Interviewer: The target is a YbgC/FadM family acyl-CoA thioesterase from Eubacteriales.

Its sequence is: MEIKPYLRRPQFYETDGMSIIWHGNYVRWMEEARTDFMDQLGFPYSRAVEAGIDFALTDISCKYRAMTRFGEELAITVFIRRLSPAKLELGYEMREASTGELKAEGTSGHFFYDRAKGRPVALKKALPEVYRLLEALTTPD

The starting nanobody, numbered sequentially along the chain, is: QLQLVESGGGLVQAGGSMRLSCAASRNIINRDMGWHRQAPGKQRELVAKIFVEFTVYADSVKGRFTISRDNTKNTVYLQMNSLKVEDTAVYYCAARSRRTKRDYWGQGTQVTVSS

This is the structural model for those sequences.
Amino acid sequence: MEIKPYLRRPQFYETDGMSIIWHGNYVRWMEEARTDFMDQLGFPYSRAVEAGIDFALTDISCKYRAMTRFGEELAITVFIRRLSPAKLELGYEMREASTGELKAEGTSGHFFYDRAKGRPVALKKALPEVYRLLEALTTPD
Amino acid sequence: QLQLVESGGGLVQAGGSMRLSCAASRNIINRDMGWHRQAPGKQRELVAKIFVEFTVYADSVKGRFTISRDNTKNTVYLQMNSLKVEDTAVYYCAARSRRTKRDYWGQGTQVTVSS
Repeated sequence: MEIKPYLRRPQFYETDGMSIIWHGNYVRWMEEARTDFMDQLGFPYSRAVEAGIDFALTDISCKYRAMTRFGEELAITVFIRRLSPAKLELGYEMREASTGELKAEGTSGHFFYDRAKGRPVALKKALPEVYRLLEALTTPD
Repeated sequence: QLQLVESGGGLVQAGGSMRLSCAASRNIINRDMGWHRQAPGKQRELVAKIFVEFTVYADSVKGRFTISRDNTKNTVYLQMNSLKVEDTAVYYCAARSRRTKRDYWGQGTQVTVSS
């Protein structure tokens, strides 16, 4: 299975007044790309809600490499940095689609929360099919 | 480890065409794949890169070279048309792990364009 990049065309309201994209939007775009990533796996967030499992965010980071301007299109690649039974770390590369220029890169850390029990849960235990899908995307060196 | 093996290089007359292949020993689906070249006395330069469905080319080869891949064969190709003497170089296949940022390189294949 190959995960396709999330394509995002920055909107005019996302600029700082006609010149460059305001830096906070990259965090929002990482969330959009993560949602798209889970959709492509066949496990949209609505199914997580139905299962009573929250994908909780523990941390998020963004490194800005170059400015993104209105009129550009970003291809945002989501990949797995680390996977364990209880934790998931995602990576993000945000490139201009036509040139491949790296605009930003990021990471996000996650744990899983059982809403009914009110406590953390291992993804491998709670949603073993999702864990298997994620494990299959981990590329060995 | 991931191993990359280039083939298809050789001698070609200017204006001609040539296709390079890069066979990977492991799955290439989740890797950034590319071609670089190094002419004598020059630094290695990016020729073409492919990530998922997107491609990037050096300005000097745009419109003449095409990168593609076959995920079922774990193979990346470089189709080179309208070759020029300045395209003469050793061509290297490259792969990059997004997770570790580690680069893997093939041994290179010589392309020589004669006038």

Designer: Every structure and outcome here is a computational prediction, and none is an assay measurement.

Interviewer: The first step is I29F, in the binder's CDR1. What happens?

Designer: It is expected to hurt, so the starting design remains the current lead. I29 rests against target E2, and with phenylalanine there is no reliable model of the complex. The larger, rigid ring may not fit where isoleucine does.

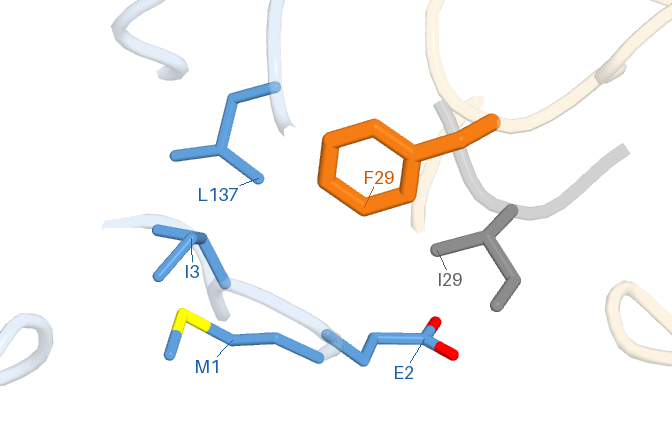
I29F near target M1, E2, I3 and L137, with the old side chain gray, the new one orange and target residues blue. Throughout, dashed lines are the polar contacts of just the one model drawn; a bond that most other predictions lack is treated as absent in the text.

Interviewer: What about S97H, in CDR3?

Designer: That is predicted to boost binding, and it enters the current lead. Serine only grazes target D141, whereas histidine lies against it and hydrogen bonds to the backbone of target T139 and P140. Binder R102 also gains a salt bridge to D141. Histidine seems to have the reach and the polar ring needed to hold the target's C-terminal tail.

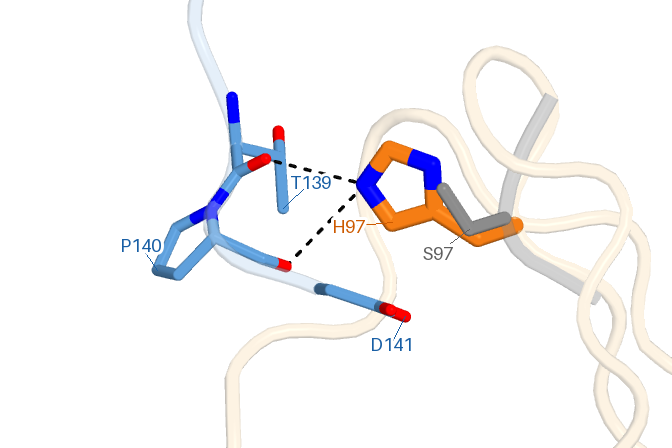
S97H beside target T139, P140 and D141.

Interviewer: How does R102L fare, further along that loop?

Designer: It is far inferior by the score, and R102 stays. Leucine cannot form the salt bridge with target D141, and the binder's placement becomes uncertain. An acidic chain end is probably a poor partner for a hydrocarbon side chain.

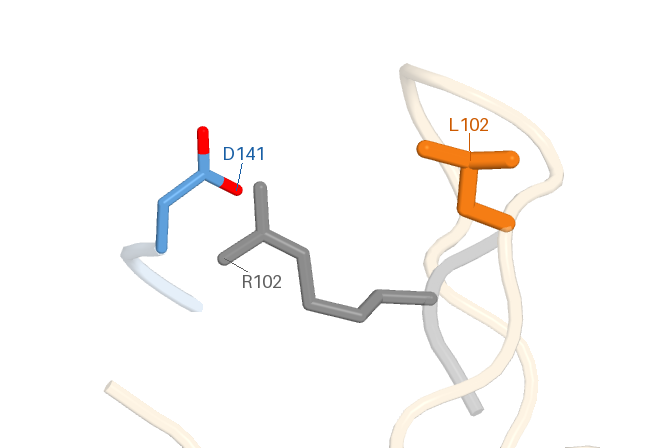
R102L with target D141.

Interviewer: And R96W, also in CDR3?

Designer: It is predicted to be deleterious, so it is dropped. In the current lead, R96 sits near the like charge of target R95. Tryptophan removes that pairing and hydrogen bonds to target E93, which also gains a salt bridge from binder R98. However, binder K101 loses its bridge to E93, and binder N30 and T100 let go of target L137 and D141, respectively. The losses apparently outweigh the gains.

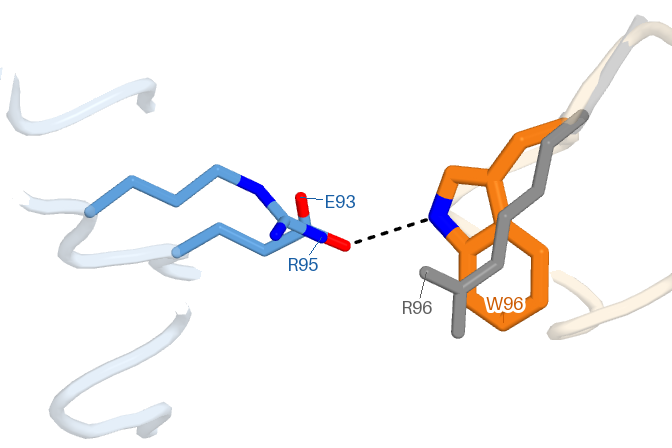
R96W next to target E93 and R95.

Interviewer: What does R96Q do at the same position?

Designer: It is predicted to diminish binding sharply, and arginine is kept. Glutamine also removes the positive charge near target R95, yet no dependable complex emerges. I infer that arginine's charge or length, with target E93 nearby, is worth more than any repulsion costs.

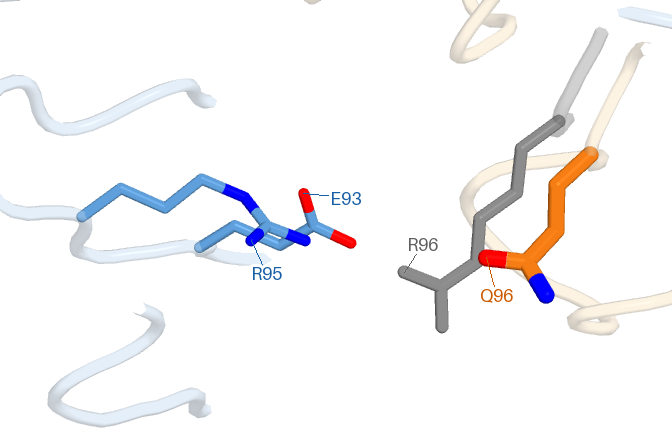
R96Q next to target E93 and R95.

Interviewer: The next step is H97A.

Designer: That is expected to hurt badly, so H97 stays. Alanine's methyl group cannot hydrogen bond to the backbone of target T139 and P140, and it offers little surface to D141. The binding mode is left unresolved, consistent with histidine anchoring the tail.

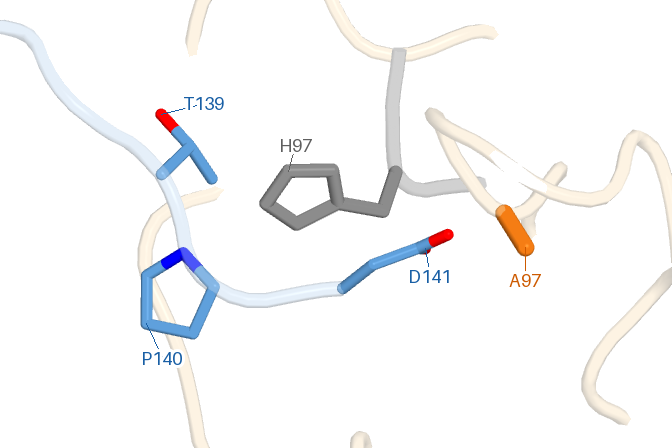
H97A alongside target T139, P140 and D141.

Interviewer: What comes of V56S+K101Q, spanning CDR2 and CDR3?

Designer: The pair is predicted to be strongly deleterious, and neither edit is kept. V56 leans on target T99, while K101 forms salt bridges with target E93 and E105. The variant gives up both nonpolar surface and a charge, and cannot be placed reliably. I cannot divide the blame between the edits.

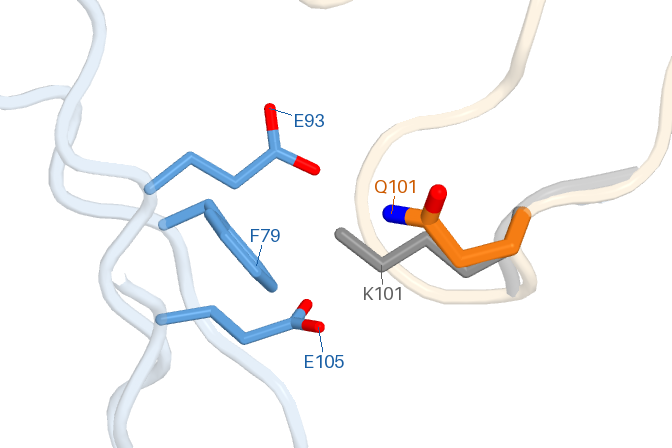
K101Q laid onto the earlier design's pose, with target F79, E93 and E105.

Interviewer: Back in CDR1, what about D32T?

Designer: By the score it is much inferior, so D32 remains. The aspartate lies near target E93, another negative charge, but neutral threonine yields no convincing arrangement of the two proteins. The contacts do not explain this result.

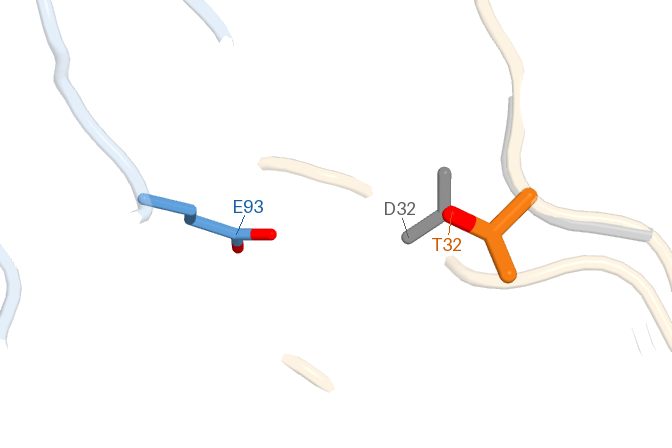
D32T overlaid on the earlier design's pose, with target E93.

Interviewer: And next door, R31Q?

Designer: This is predicted to diminish binding greatly and is set aside. R31 hydrogen bonds to the backbone of target P140, and with glutamine the model settles on no clear pose. Glutamine can donate hydrogen bonds too, so arginine's reach or its charge near the acidic tail may be what matters.

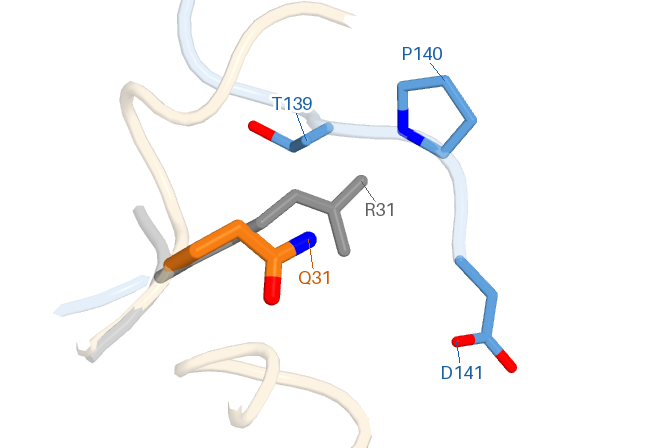
R31Q placed on the earlier design's pose, with target T139, P140 and D141.

Interviewer: How does V52S+F54I fare in CDR2?

Designer: It is predicted to be beneficial, and both edits join the current lead. V52 touches target E2 and P5; serine keeps P5 and hydrogen bonds to E2. F54 covers target P5, L7, A75 and A97, while isoleucine retains only P5. Binder N30 shifts its hydrogen bonding from the backbone of target L137 to that of M1 and I3. Binder R31 gains contact with the tail as R99 and T100 lose some. A better fit at the target's N-terminus could explain the gain, though neither edit can be credited alone.

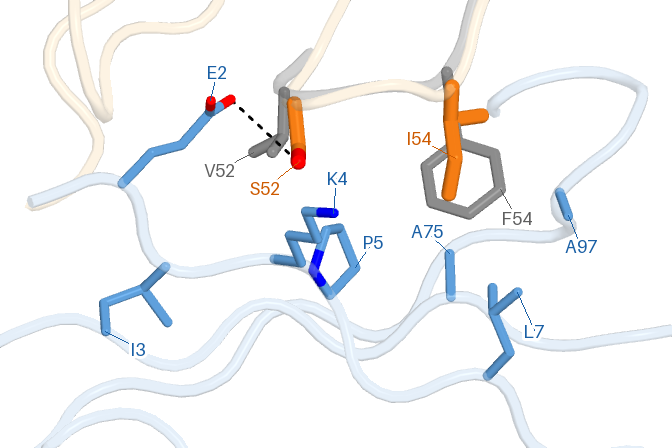
V52S+F54I among target E2, P5, L7, A75 and A97.

Interviewer: What does K101N do?

Designer: It is expected to hurt, so lysine is retained. The salt bridges to target E93 and E105 disappear, and asparagine finds no lasting partner. Binder S52 also loses its hydrogen bond to target E2, and binder V56 its contact with target G100. The two glutamates appear to favor a long, positive side chain.

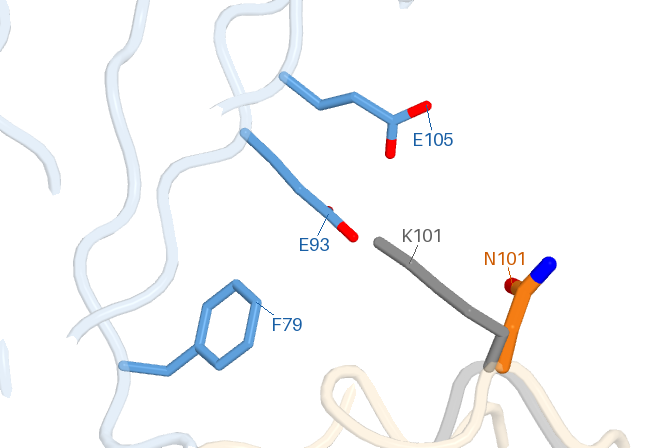
K101N with target F79, E93 and E105.

Interviewer: Staying in CDR3, what about R98Y?

Designer: It is predicted to boost binding greatly, and the current lead takes it up. Like arginine, tyrosine lies on the target's strand residues T77 and F79, but it also hydrogen bonds to target R95. Binder D32 gains a salt bridge to R95 and binder I29 reaches target M1, although binder S52 and E53 lose links to target E2 and K4. A neutral ring with a hydroxyl plausibly suits an aromatic patch bordered by a positive charge.

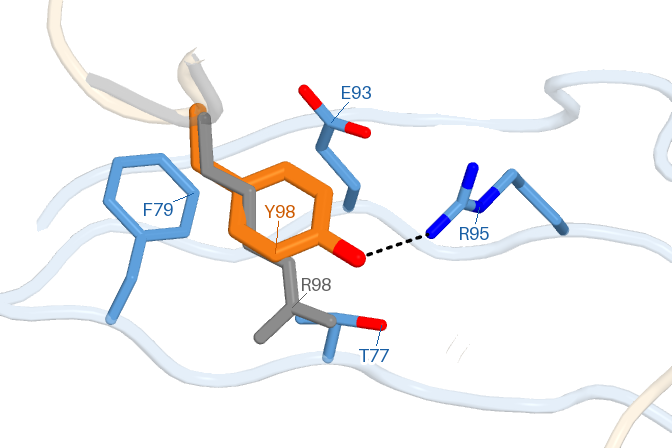
R98Y among target T77, F79, E93 and R95.

Interviewer: The next step is R26I, in CDR1.

Designer: That is predicted to be highly deleterious, so R26 stays. Arginine lies along target P140 and hydrogen bonds to the backbone of target D141. Isoleucine's side chain is shorter and has no donor, which may be why no trustworthy pose is found.

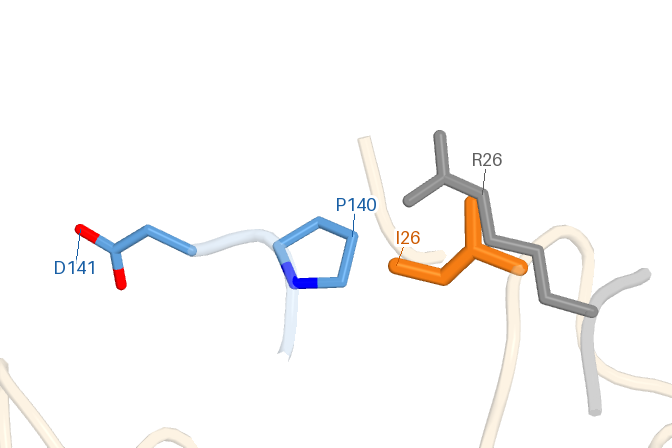
R26I beside target P140 and D141.

Interviewer: What happens with I29T+H97S?

Designer: The combination is inferior by the score and is not carried forward. Threonine keeps isoleucine's contact with target E2 but loses M1. Serine hydrogen bonds to target D141, giving up histidine's bonds to the backbone of T139 and P140. Binder D32 and Y98 also lose their polar links to target R95, while some CDR2 contacts return. The result agrees with the earlier preference for histidine, but threonine's share is unknown.

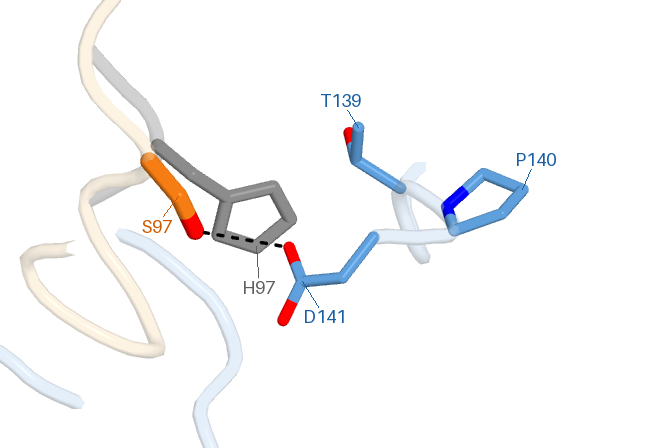
H97S with target T139, P140 and D141.

Interviewer: And Y104K, at the end of CDR3?

Designer: It is expected to hurt severely, and tyrosine is kept. Y104 only brushes target D141, yet lysine leaves the complex poorly defined. So slight a contact does not explain the outcome; perhaps tyrosine supports the loop's shape.

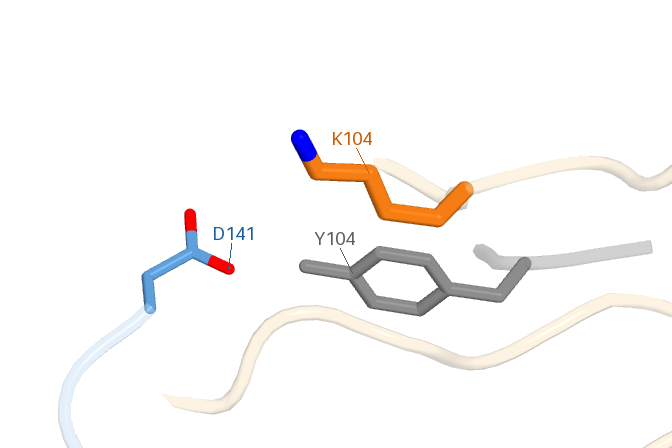
Y104K near target D141.

Interviewer: What does S52G do in CDR2?

Designer: It is predicted to be neutral, so the current lead keeps serine. S52 rests on target P5, whereas glycine just skims E2 and P5. Binder I54 moves from P5 to target A75 and A97, binder E53 meets target K4, and binder Y98 loses its hydrogen bond to target R95. These exchanges seem roughly to cancel.

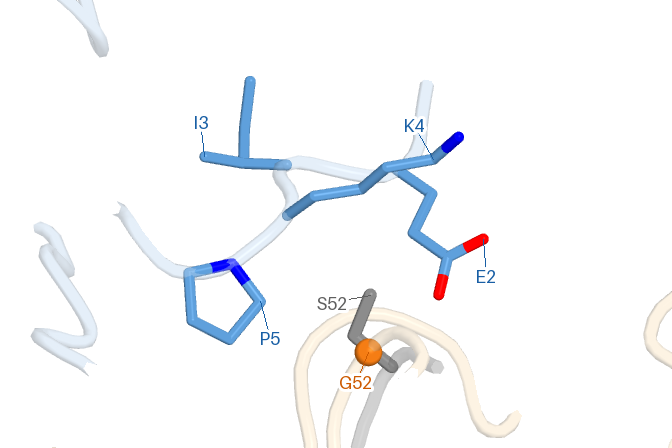
S52G alongside target E2, I3, K4 and P5.

Interviewer: How about D32Y+S52Q?

Designer: Together they are predicted to diminish binding steeply, and both are dropped. Tyrosine cannot keep D32's salt bridge to target R95, and glutamine adds bulk where S52 meets target P5. Either could be responsible, and the modelled complex is too uncertain to show new contacts.

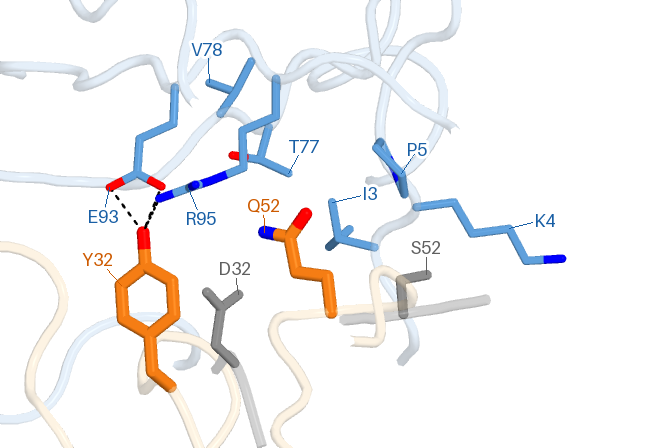
D32Y+S52Q among target K4, P5, T77, E93 and R95.

Interviewer: And R96V, in CDR3?

Designer: It is far inferior by the score, so R96 remains. In the current lead, arginine forms a salt bridge with target E93 while still near target R95. Short, uncharged valine cannot make that bridge, and the variant has no well-defined pose. As with tryptophan and glutamine, the likely cost is losing a long, positive side chain.

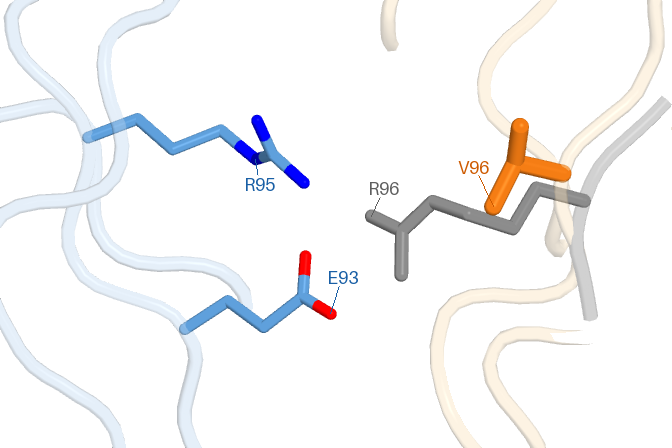
R96V next to target E93 and R95.

Interviewer: Which design is best overall?

Designer: The one carrying V52S+F54I+S97H+R98Y. It is far superior to the start by the score, and its interface is predicted with confidence.

Its sequence is: QLQLVESGGGLVQAGGSMRLSCAASRNIINRDMGWHRQAPGKQRELVAKIFSEITVYADSVKGRFTISRDNTKNTVYLQMNSLKVEDTAVYYCAARHYRTKRDYWGQGTQVTVSS

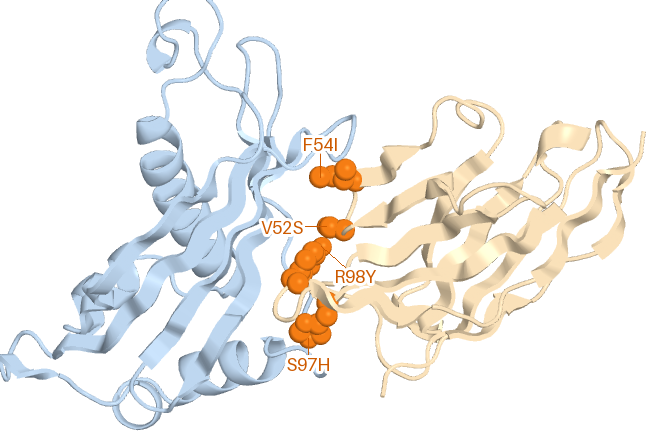
The whole final complex, with the target pale blue, the binder pale orange and side chains that differ from the start as orange spheres.

Interviewer: So what does this target want from a binder?

Designer: On the target's strands, the predictions favor long, positive side chains facing E93 and E105, supplied by binder R96 and K101. Beside them, they favor tyrosine at binder position 98, covering target T77 and F79 and joining binder D32 in engaging target R95.

At the target's tail, T139 to D141, they favor hydrogen bond donors with reach. Binder R26, R31 and H97 hold the backbone, while binder R99 pairs with D141. At the target's N-terminus, they prefer isoleucine to phenylalanine at binder position 29, with binder N30 bonding to the backbone and framework R69 pairing with target E2. The compact binder pair S52 and I54 suits target P5, and glycine is tolerated at 52.

The predictions argue against neutralizing the binder's charges at 26, 31, 32, 96, 101 or 102, and against shrinking H97. They also warn against judging a residue by its contacts alone: binder D32 and R96 sit near like charges and Y104 hardly meets the target, yet every replacement tried for them is expected to hurt.